The surface this binder covers is a face of the target where helices meet the strands of a sheet, partly greasy and partly acidic. The target is a SPOR domain-containing protein from Ferrovum myxofaciens, and the binder is a small helical protein. Structures and binding effects alike were computed, never measured, and any of them could be mistaken.

Target sequence: MNENIGESAASISVMLAILGVSESEYIRTQELAFAVLRENGTKCKFIRTAIERDPDDSNVYVQMGVFASSSKVIKMECELAVRLNDALCDWHADKLIFAFTPL
Starting binder sequence: MTKDEKIKKFVDDLIAELIKKHKVELNEKQKKIVRKALINAAKYLFDTPGMSDEEVKEELEKAFKELVKILKS

Structure prediction before any mutation:
Amino acid sequence: MNENIGESAASISVMLAILGVSESEYIRTQELAFAVLRENGTKCKFIRTAIERDPDDSNVYVQMGVFASSSKVIKMECELAVRLNDALCDWHADKLIFAFTPL
Amino acid sequence: MTKDEKIKKFVDDLIAELIKKHKVELNEKQKKIVRKALINAAKYLFDTPGMSDEEVKEELEKAFKELVKILKS
């Protein structure tokens, strides 16, 4: 029943370790994602954290609902990508994803 | 083929098309950033009622150009 809503904290921690994503990288990514949300003045809500188990492309996926249009959400995703690229030399863009979803 | 696999293929094909069309050079890290951002955007664009594949391509092209501009600056 609960398996479709999100993953346990332990499963997420194990997957991040397997993927080579450090705790400091996770925390910094989260901080930058919240900074983008705050600076755009958008209302948001946490939706879920999931593990995408694709043989070629496994990742940890953090989904944040954002009360904004699709085009604004796309712009915010671009802003987050820039901040992560600037702040993290070895950012794991394909392993840890903070995704904004228009609500 | 699953929905996620269809979306990934659609985005991969589109990125290849857009790189050729706009004559853009991206290193491997930049390609990963662009791919991941466009896959995420495509997931919710395809779930938007009344949006055609062509409209999805148009929105993803806008996002691609914005990302390339940011990554090259």

On the target, the greasy part included Ile74, Cys78, Ala81 and Val82 on helices and Ile97 on a strand. Acidic residues lay nearby: Glu52, Asp54, Asp57, Glu77 and Asp94. The binder's second helix did most of the work in the starting model. Its Tyr44 lay against target Ser70, Val73, Ile74, Thr101 and Pro102, its Ile33 against Ala81 and Asn85, and its Lys32, Lys36 and Lys43 paired with target acids. Helix 1 added Lys8, paired with Asp57, and helix 3 added Ala63, Leu67 and Ile70 over Ile74, Cys78 and Val82. Each mutant below was built on the template, meaning the best design up to that point.

Lys29Arg in the binder was likely on par with the template, which stayed as it was. Lys29, on helix 2, had only brushed target Asn85 and Trp91. Arg29 was modelled with hydrogen bonds to the Asn85 side chain and to the backbone of Asn85, Leu88 and Cys89, and it lay against Cys89. The positive charge was kept, which may be why the richer contacts changed so little.

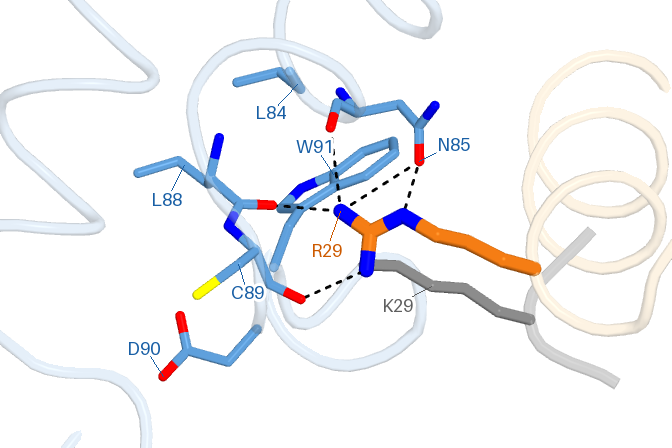
Lys29Arg, with the old side chain in gray, the new one in orange and target residues including Asn85, Leu88 and Cys89 in blue. Dashes in these pictures mark polar contacts in a single prediction; the text goes by what most predictions agree on, which may be fewer bonds.

The next mutant carried Asn40Gln, and its predicted effect was destabilizing for binding, so the template was kept. Asn40, in the middle of helix 2, had lightly touched target Glu77, Ile97 and Ala99. No reliable pose came out for Gln40, so there were no new contacts to read. Glutamine has the same amide on a longer side chain, and the extra length may have been hard to fit.

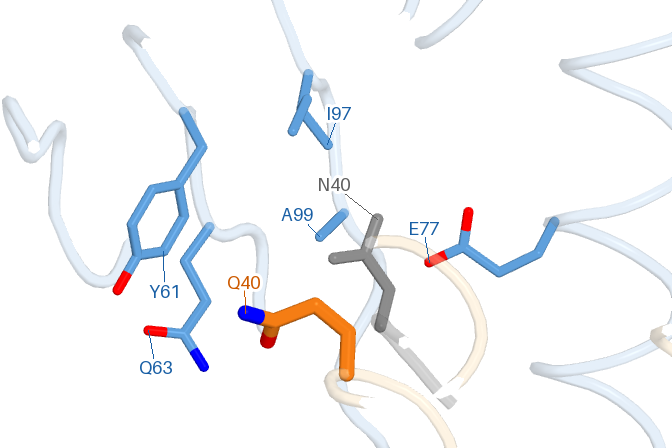
Asn40Gln beside target Glu77, Ile97 and Ala99.

With Lys29Ser + Ile33Asn, the binder was predicted to bind the target less tightly, and the pair was dropped. Lys29 had made only light contact with target Asn85 and Trp91, whereas Ile33, one turn along the same helix, had lain against Ala81 and Asn85. The mutant gave no trustworthy pose. Swapping a greasy side chain for a polar one at 33 may have hurt, but the two mutations were not separated here.

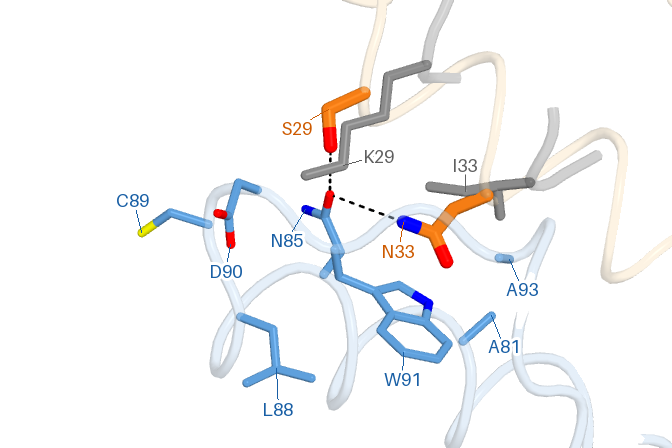
Lys29Ser + Ile33Asn near target Ala81, Asn85 and Trp91.

Lys29Leu in the binder was likely poorer than the template, which again went unchanged. The lysine's light touches on target Asn85 and Trp91 were all there was to lose, and the model offered no dependable placement for Leu29. The contacts therefore did not explain the result.

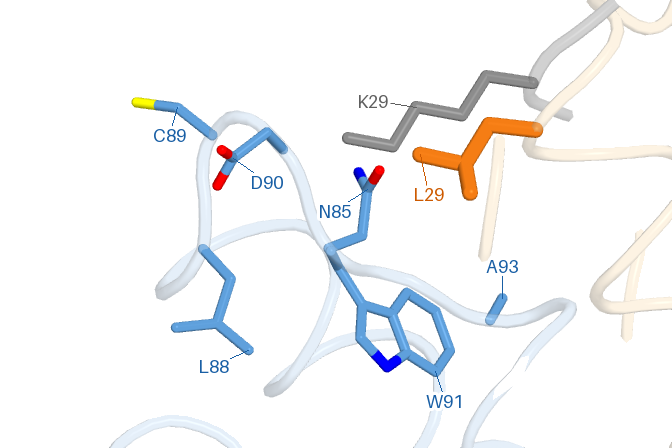
Lys29Leu near target Asn85, Cys89 and Trp91.

Lys8Arg, on helix 1, was predicted to be neutral for binding and was not carried forward. Lys8 had formed a salt bridge with target Asp57. Arg8 paired with Asp54 instead and rested on Pro55, while the binder's Arg35 and Lys36 also gained salt bridges with Asp54. One positive side chain had replaced another, and the neighboring acids probably served either one.

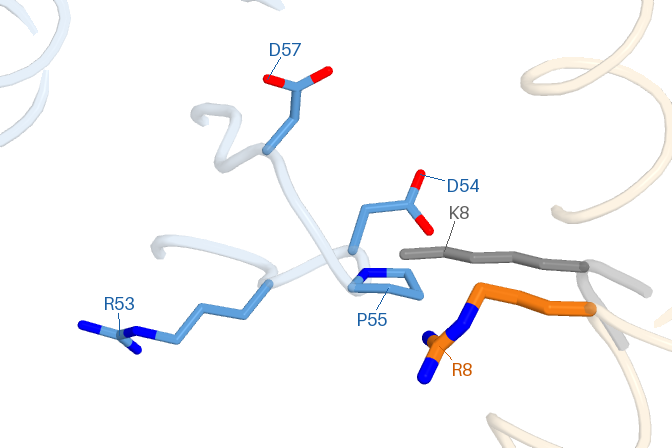
Lys8Arg beside target Asp54, Pro55 and Asp57.

With Lys29Ile + Asn40Gln, the binder appeared, by prediction, to bind less tightly, and the template stood. Both original side chains had made light contacts, Lys29 with target Asn85 and Trp91, and Asn40 with Glu77, Ile97 and Ala99. Neither replacement had a pose worth interpreting. Asn40Gln had already been predicted to weaken binding by itself, so it may have contributed, but the share due to Ile29 stayed unknown.

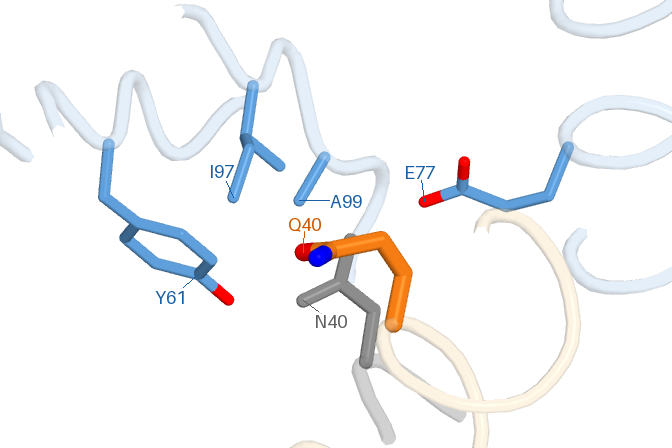
Asn40Gln, one of this mutant's two mutations, near target Tyr61, Glu77 and Ile97.

Leu45Ala in the binder was likely poorer than the template and was set aside. Leu45, late in helix 2, had just grazed target Ser70 and Ile74. No firm pose was found for the mutant. Alanine is much smaller, so lost greasy bulk may have mattered, although such slight contacts hardly accounted for the result.

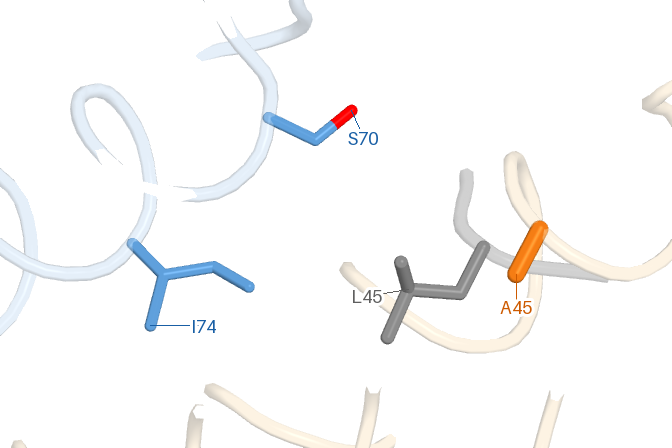
Leu45Ala beside target Ser70 and Ile74.

The mutant with Glu5Gln + Ala37Val was predicted to be stabilizing for binding, and it became the new template. Glu5, on helix 1, had no lasting contact with the target, and Gln5 lightly touched Asp54. On helix 2, Ala37 had only brushed target Glu77, while the larger Val37 lay firmly against it. Removing a negative charge near an acid and adding bulk at 37 could both have helped, but nothing here divided the credit.

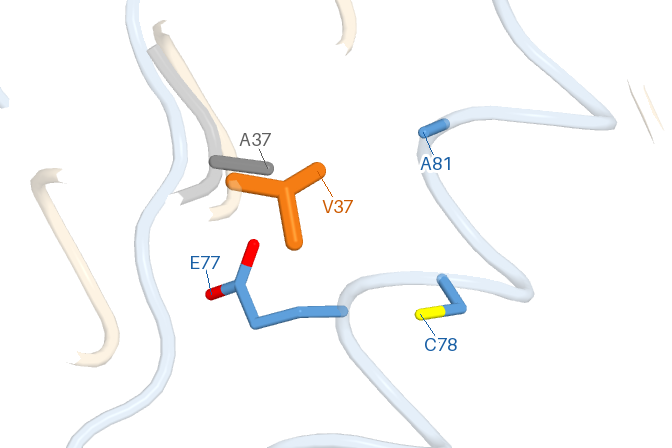
Ala37Val, one of this mutant's two mutations, near target Glu77, Cys78 and Ala81.

With Tyr44Glu, the binder was predicted to hold the target less tightly, so the template was kept. Tyr44 had lain against target Ser70, Val73, Ile74 and Pro102. Glu44 gained a hydrogen bond to Thr101 and touched Thr101 and Pro102, but gave up Ser70, Val73 and Ile74. A charged side chain was probably a poor substitute for an aromatic ring beside valine and isoleucine.

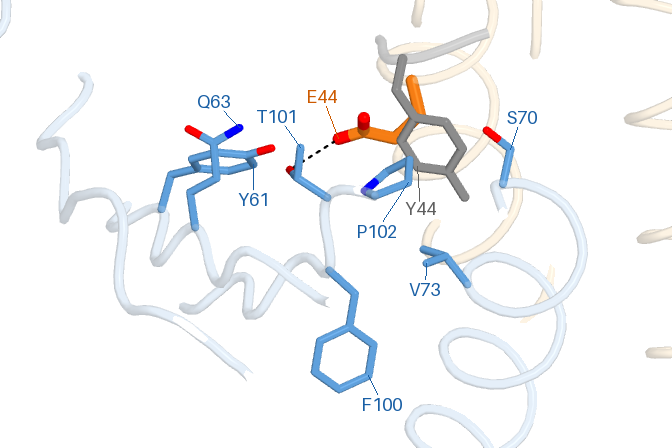
Tyr44Glu near target Ser70, Val73, Thr101 and Pro102.

Lys29Met in the binder was likely on par with the template and was not adopted. In this template Lys29 made a hydrogen bond to target Asn85 and lay against Asn85 and Trp91; Met29 kept only Trp91. Elsewhere the binder's Ala63 gained Ile74, while Tyr44 lost Ser70 and Ile70 lost Val82. Methionine is long and greasy, and its hold on the tryptophan may have offset the lost polar contact.

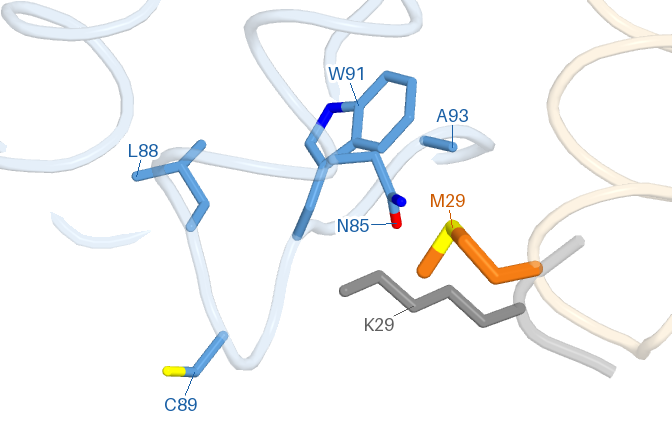
Lys29Met beside target Asn85, Trp91 and Ala93.

Ile33Phe was predicted to be destabilizing for binding, and the template did not change. Ile33 had rested on target Asn85 and Trp91. Phe33 reached Ala81, Trp91 and Ala93, but the binder's Lys32 lost its contact with Asp94 and Arg35 its salt bridge with Asp57. The bulkier ring may have cost more around it than it gained.

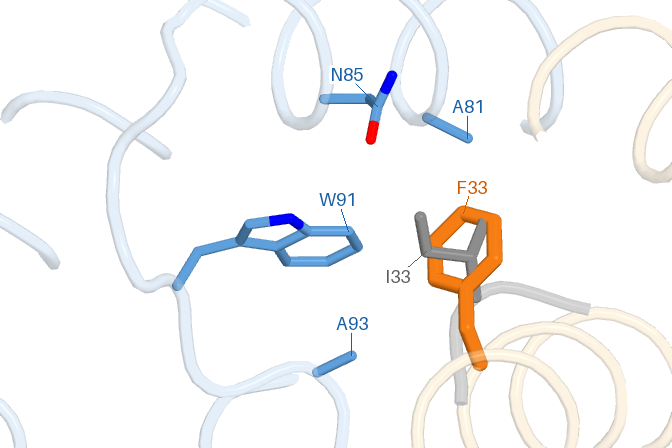
Ile33Phe near target Ala81, Asn85, Trp91 and Ala93.

With Tyr44Phe, the binder was predicted to bind the target more tightly, and this mutant became the template. Phe44 kept the whole set of target neighbors that Tyr44 had touched: Ser70, Val73, Ile74 and Pro102. The contact list thus did not account for the gain. The ring stayed and only the hydroxyl went, so perhaps a less polar side chain simply suited this largely greasy spot.

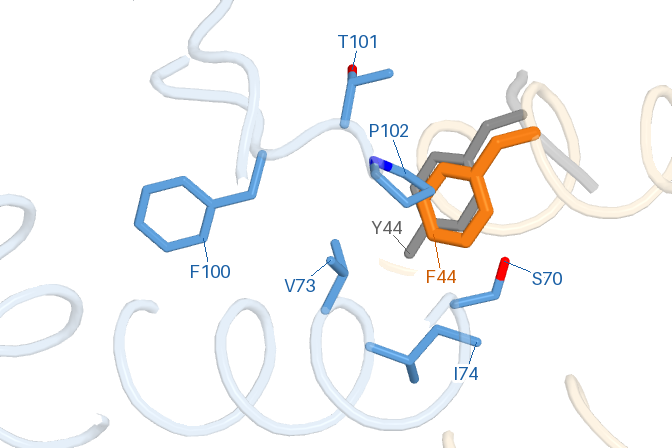
Tyr44Phe near target Ser70, Val73, Ile74 and Pro102.

Lys8Asn + Lys29Met in the binder was likely poorer than the template and went no further. Lys8 had paired with target Asp54, and Asn8 made no lasting contact. Lys29 had hydrogen-bonded to the backbone of Cys89, and Met29 only skimmed Asn85 and Ala93. The binder's Lys32 also lost its contact with Asp94. Met29 alone had looked neutral on an earlier template, so the lost charge at 8 was the likelier cause, though not a proven one.

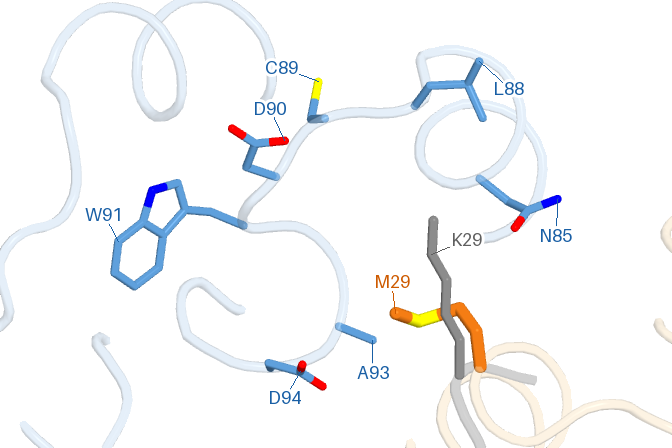
Lys29Met, one of this mutant's two mutations, near target Asn85, Cys89 and Trp91.

The mutant with Lys36Tyr was predicted to be strongly stabilizing for binding, by a large margin, and it became the template. Lys36, in the middle of helix 2, had formed a salt bridge with target Glu77 and lain against Ile97. Tyr36 covered Glu77, Ala81, Trp91, Ala93 and Ile97 and made a hydrogen bond to the backbone of Phe98. The pose shifted as well: the binder's Gln5 now hydrogen-bonded to Asp54, Lys29 lay against Asn85, and Lys32 exchanged its Asp94 salt bridge for a hydrogen bond to the backbone of Trp91, while Leu45 lost Ile74. A broad aromatic side chain probably suited this mostly greasy pocket better than a charged one.

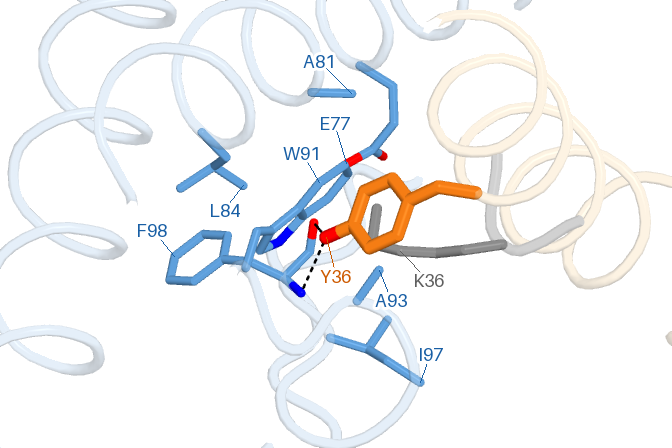
Lys36Tyr among target Glu77, Ala81, Trp91, Ile97 and Phe98.

With Thr48Ile, the binder was predicted to bind just as tightly, and the template was retained. Thr48, in the loop after helix 2, had no lasting contact, and Ile48 merely brushed target Ser70. Three contacts faded elsewhere: the binder's Lys29 with Asn85, Tyr36 with Glu77 and Ala63 with Ile74. The position probably sat too far out to matter much.

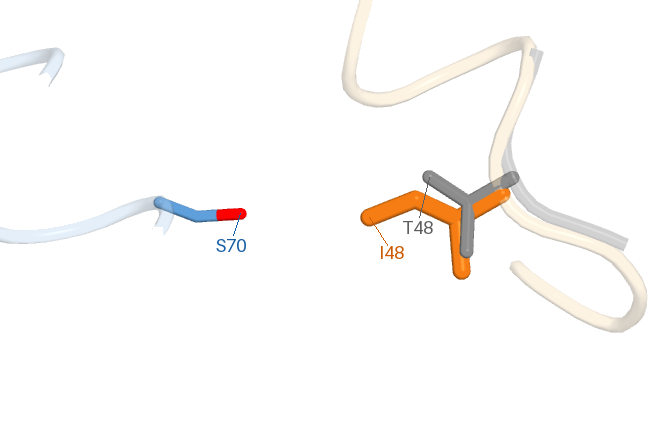
Thr48Ile beside target Ser70.

Leu71Ala in the binder was likely on par with the template, which remained in place. Leu71, near the end of helix 3, had only grazed target Val82, and Ala71 touched nothing steadily. With so little contact to begin with, trimming the side chain probably cost little.

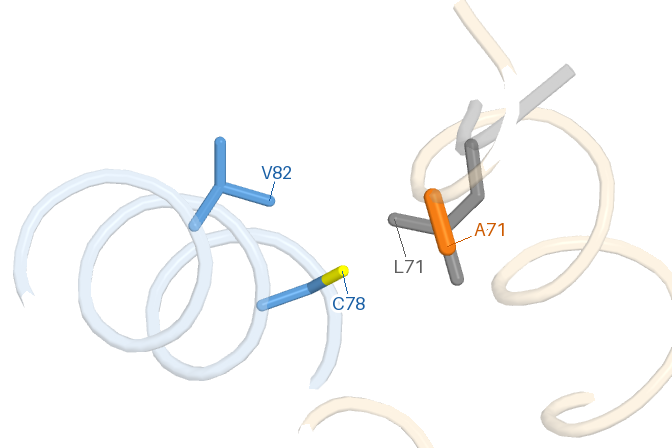
Leu71Ala near target Cys78 and Val82.

Ile33Lys was predicted to be destabilizing for binding, and the template was kept. Lys33 still lay against target Ala81, Val82 and Asn85, as Ile33 had, and added Trp91. Meanwhile the binder's Lys29 lost Asn85, and Tyr36 lost Glu77 and Ala81. Placing a charge among greasy neighbors was the probable cost.

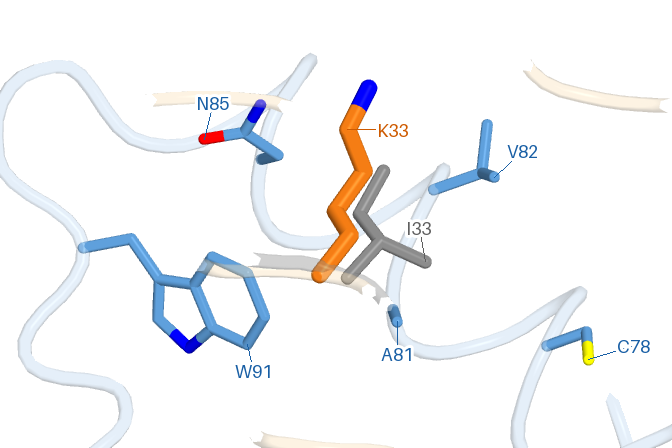
Ile33Lys near target Ala81, Val82, Asn85 and Trp91.

The best design overall was therefore the Lys36Tyr mutant, which also carried Glu5Gln, Ala37Val and Tyr44Phe. It was predicted to bind far better than the starting design.

Final binder sequence: MTKDQKIKKFVDDLIAELIKKHKVELNEKQKKIVRYVLINAAKFLFDTPGMSDEEVKEELEKAFKELVKILKS

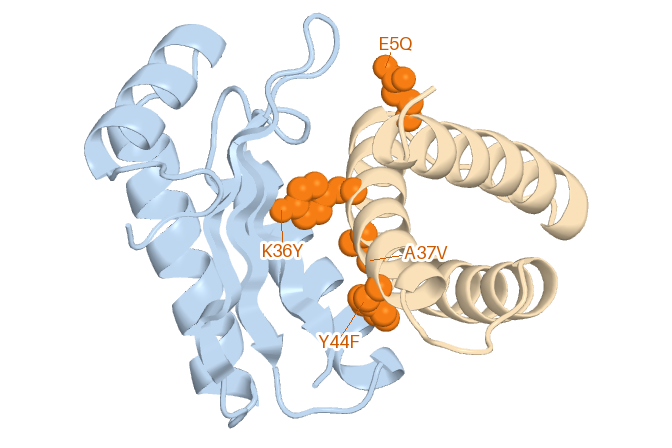
The whole final complex, with the target in pale blue, the binder in pale orange and the side chains that differ from the start as orange spheres.

Taken together, the predictions favored a binder whose second helix carried the interface. Position 36 wanted a broad aromatic side chain against the target's Ala81, Trp91 and Ile97, and position 44 wanted a ring without a hydroxyl against Val73, Ile74 and Pro102; a negative charge at 44 was best avoided. Position 33 favored isoleucine, since phenylalanine and lysine each looked worse, as did asparagine alongside a second mutation. Asn40 was best left alone, and Leu45 was better not cut to alanine.

Position 29 tolerated lysine, arginine or methionine but not leucine, so greasiness alone was no guide there. Position 8 accepted either positive side chain facing the target's Asp54 and Asp57, and losing that charge looked risky, though it was tested only alongside another mutation. Gln5 and Val37 were favored as a pair, their separate worth unknown. Positions 48 and 71 mattered little in the changes tried. The binder's Asp4 still sat close to the target's Glu52, a pairing of like charges that was never tested and that the next designer might examine.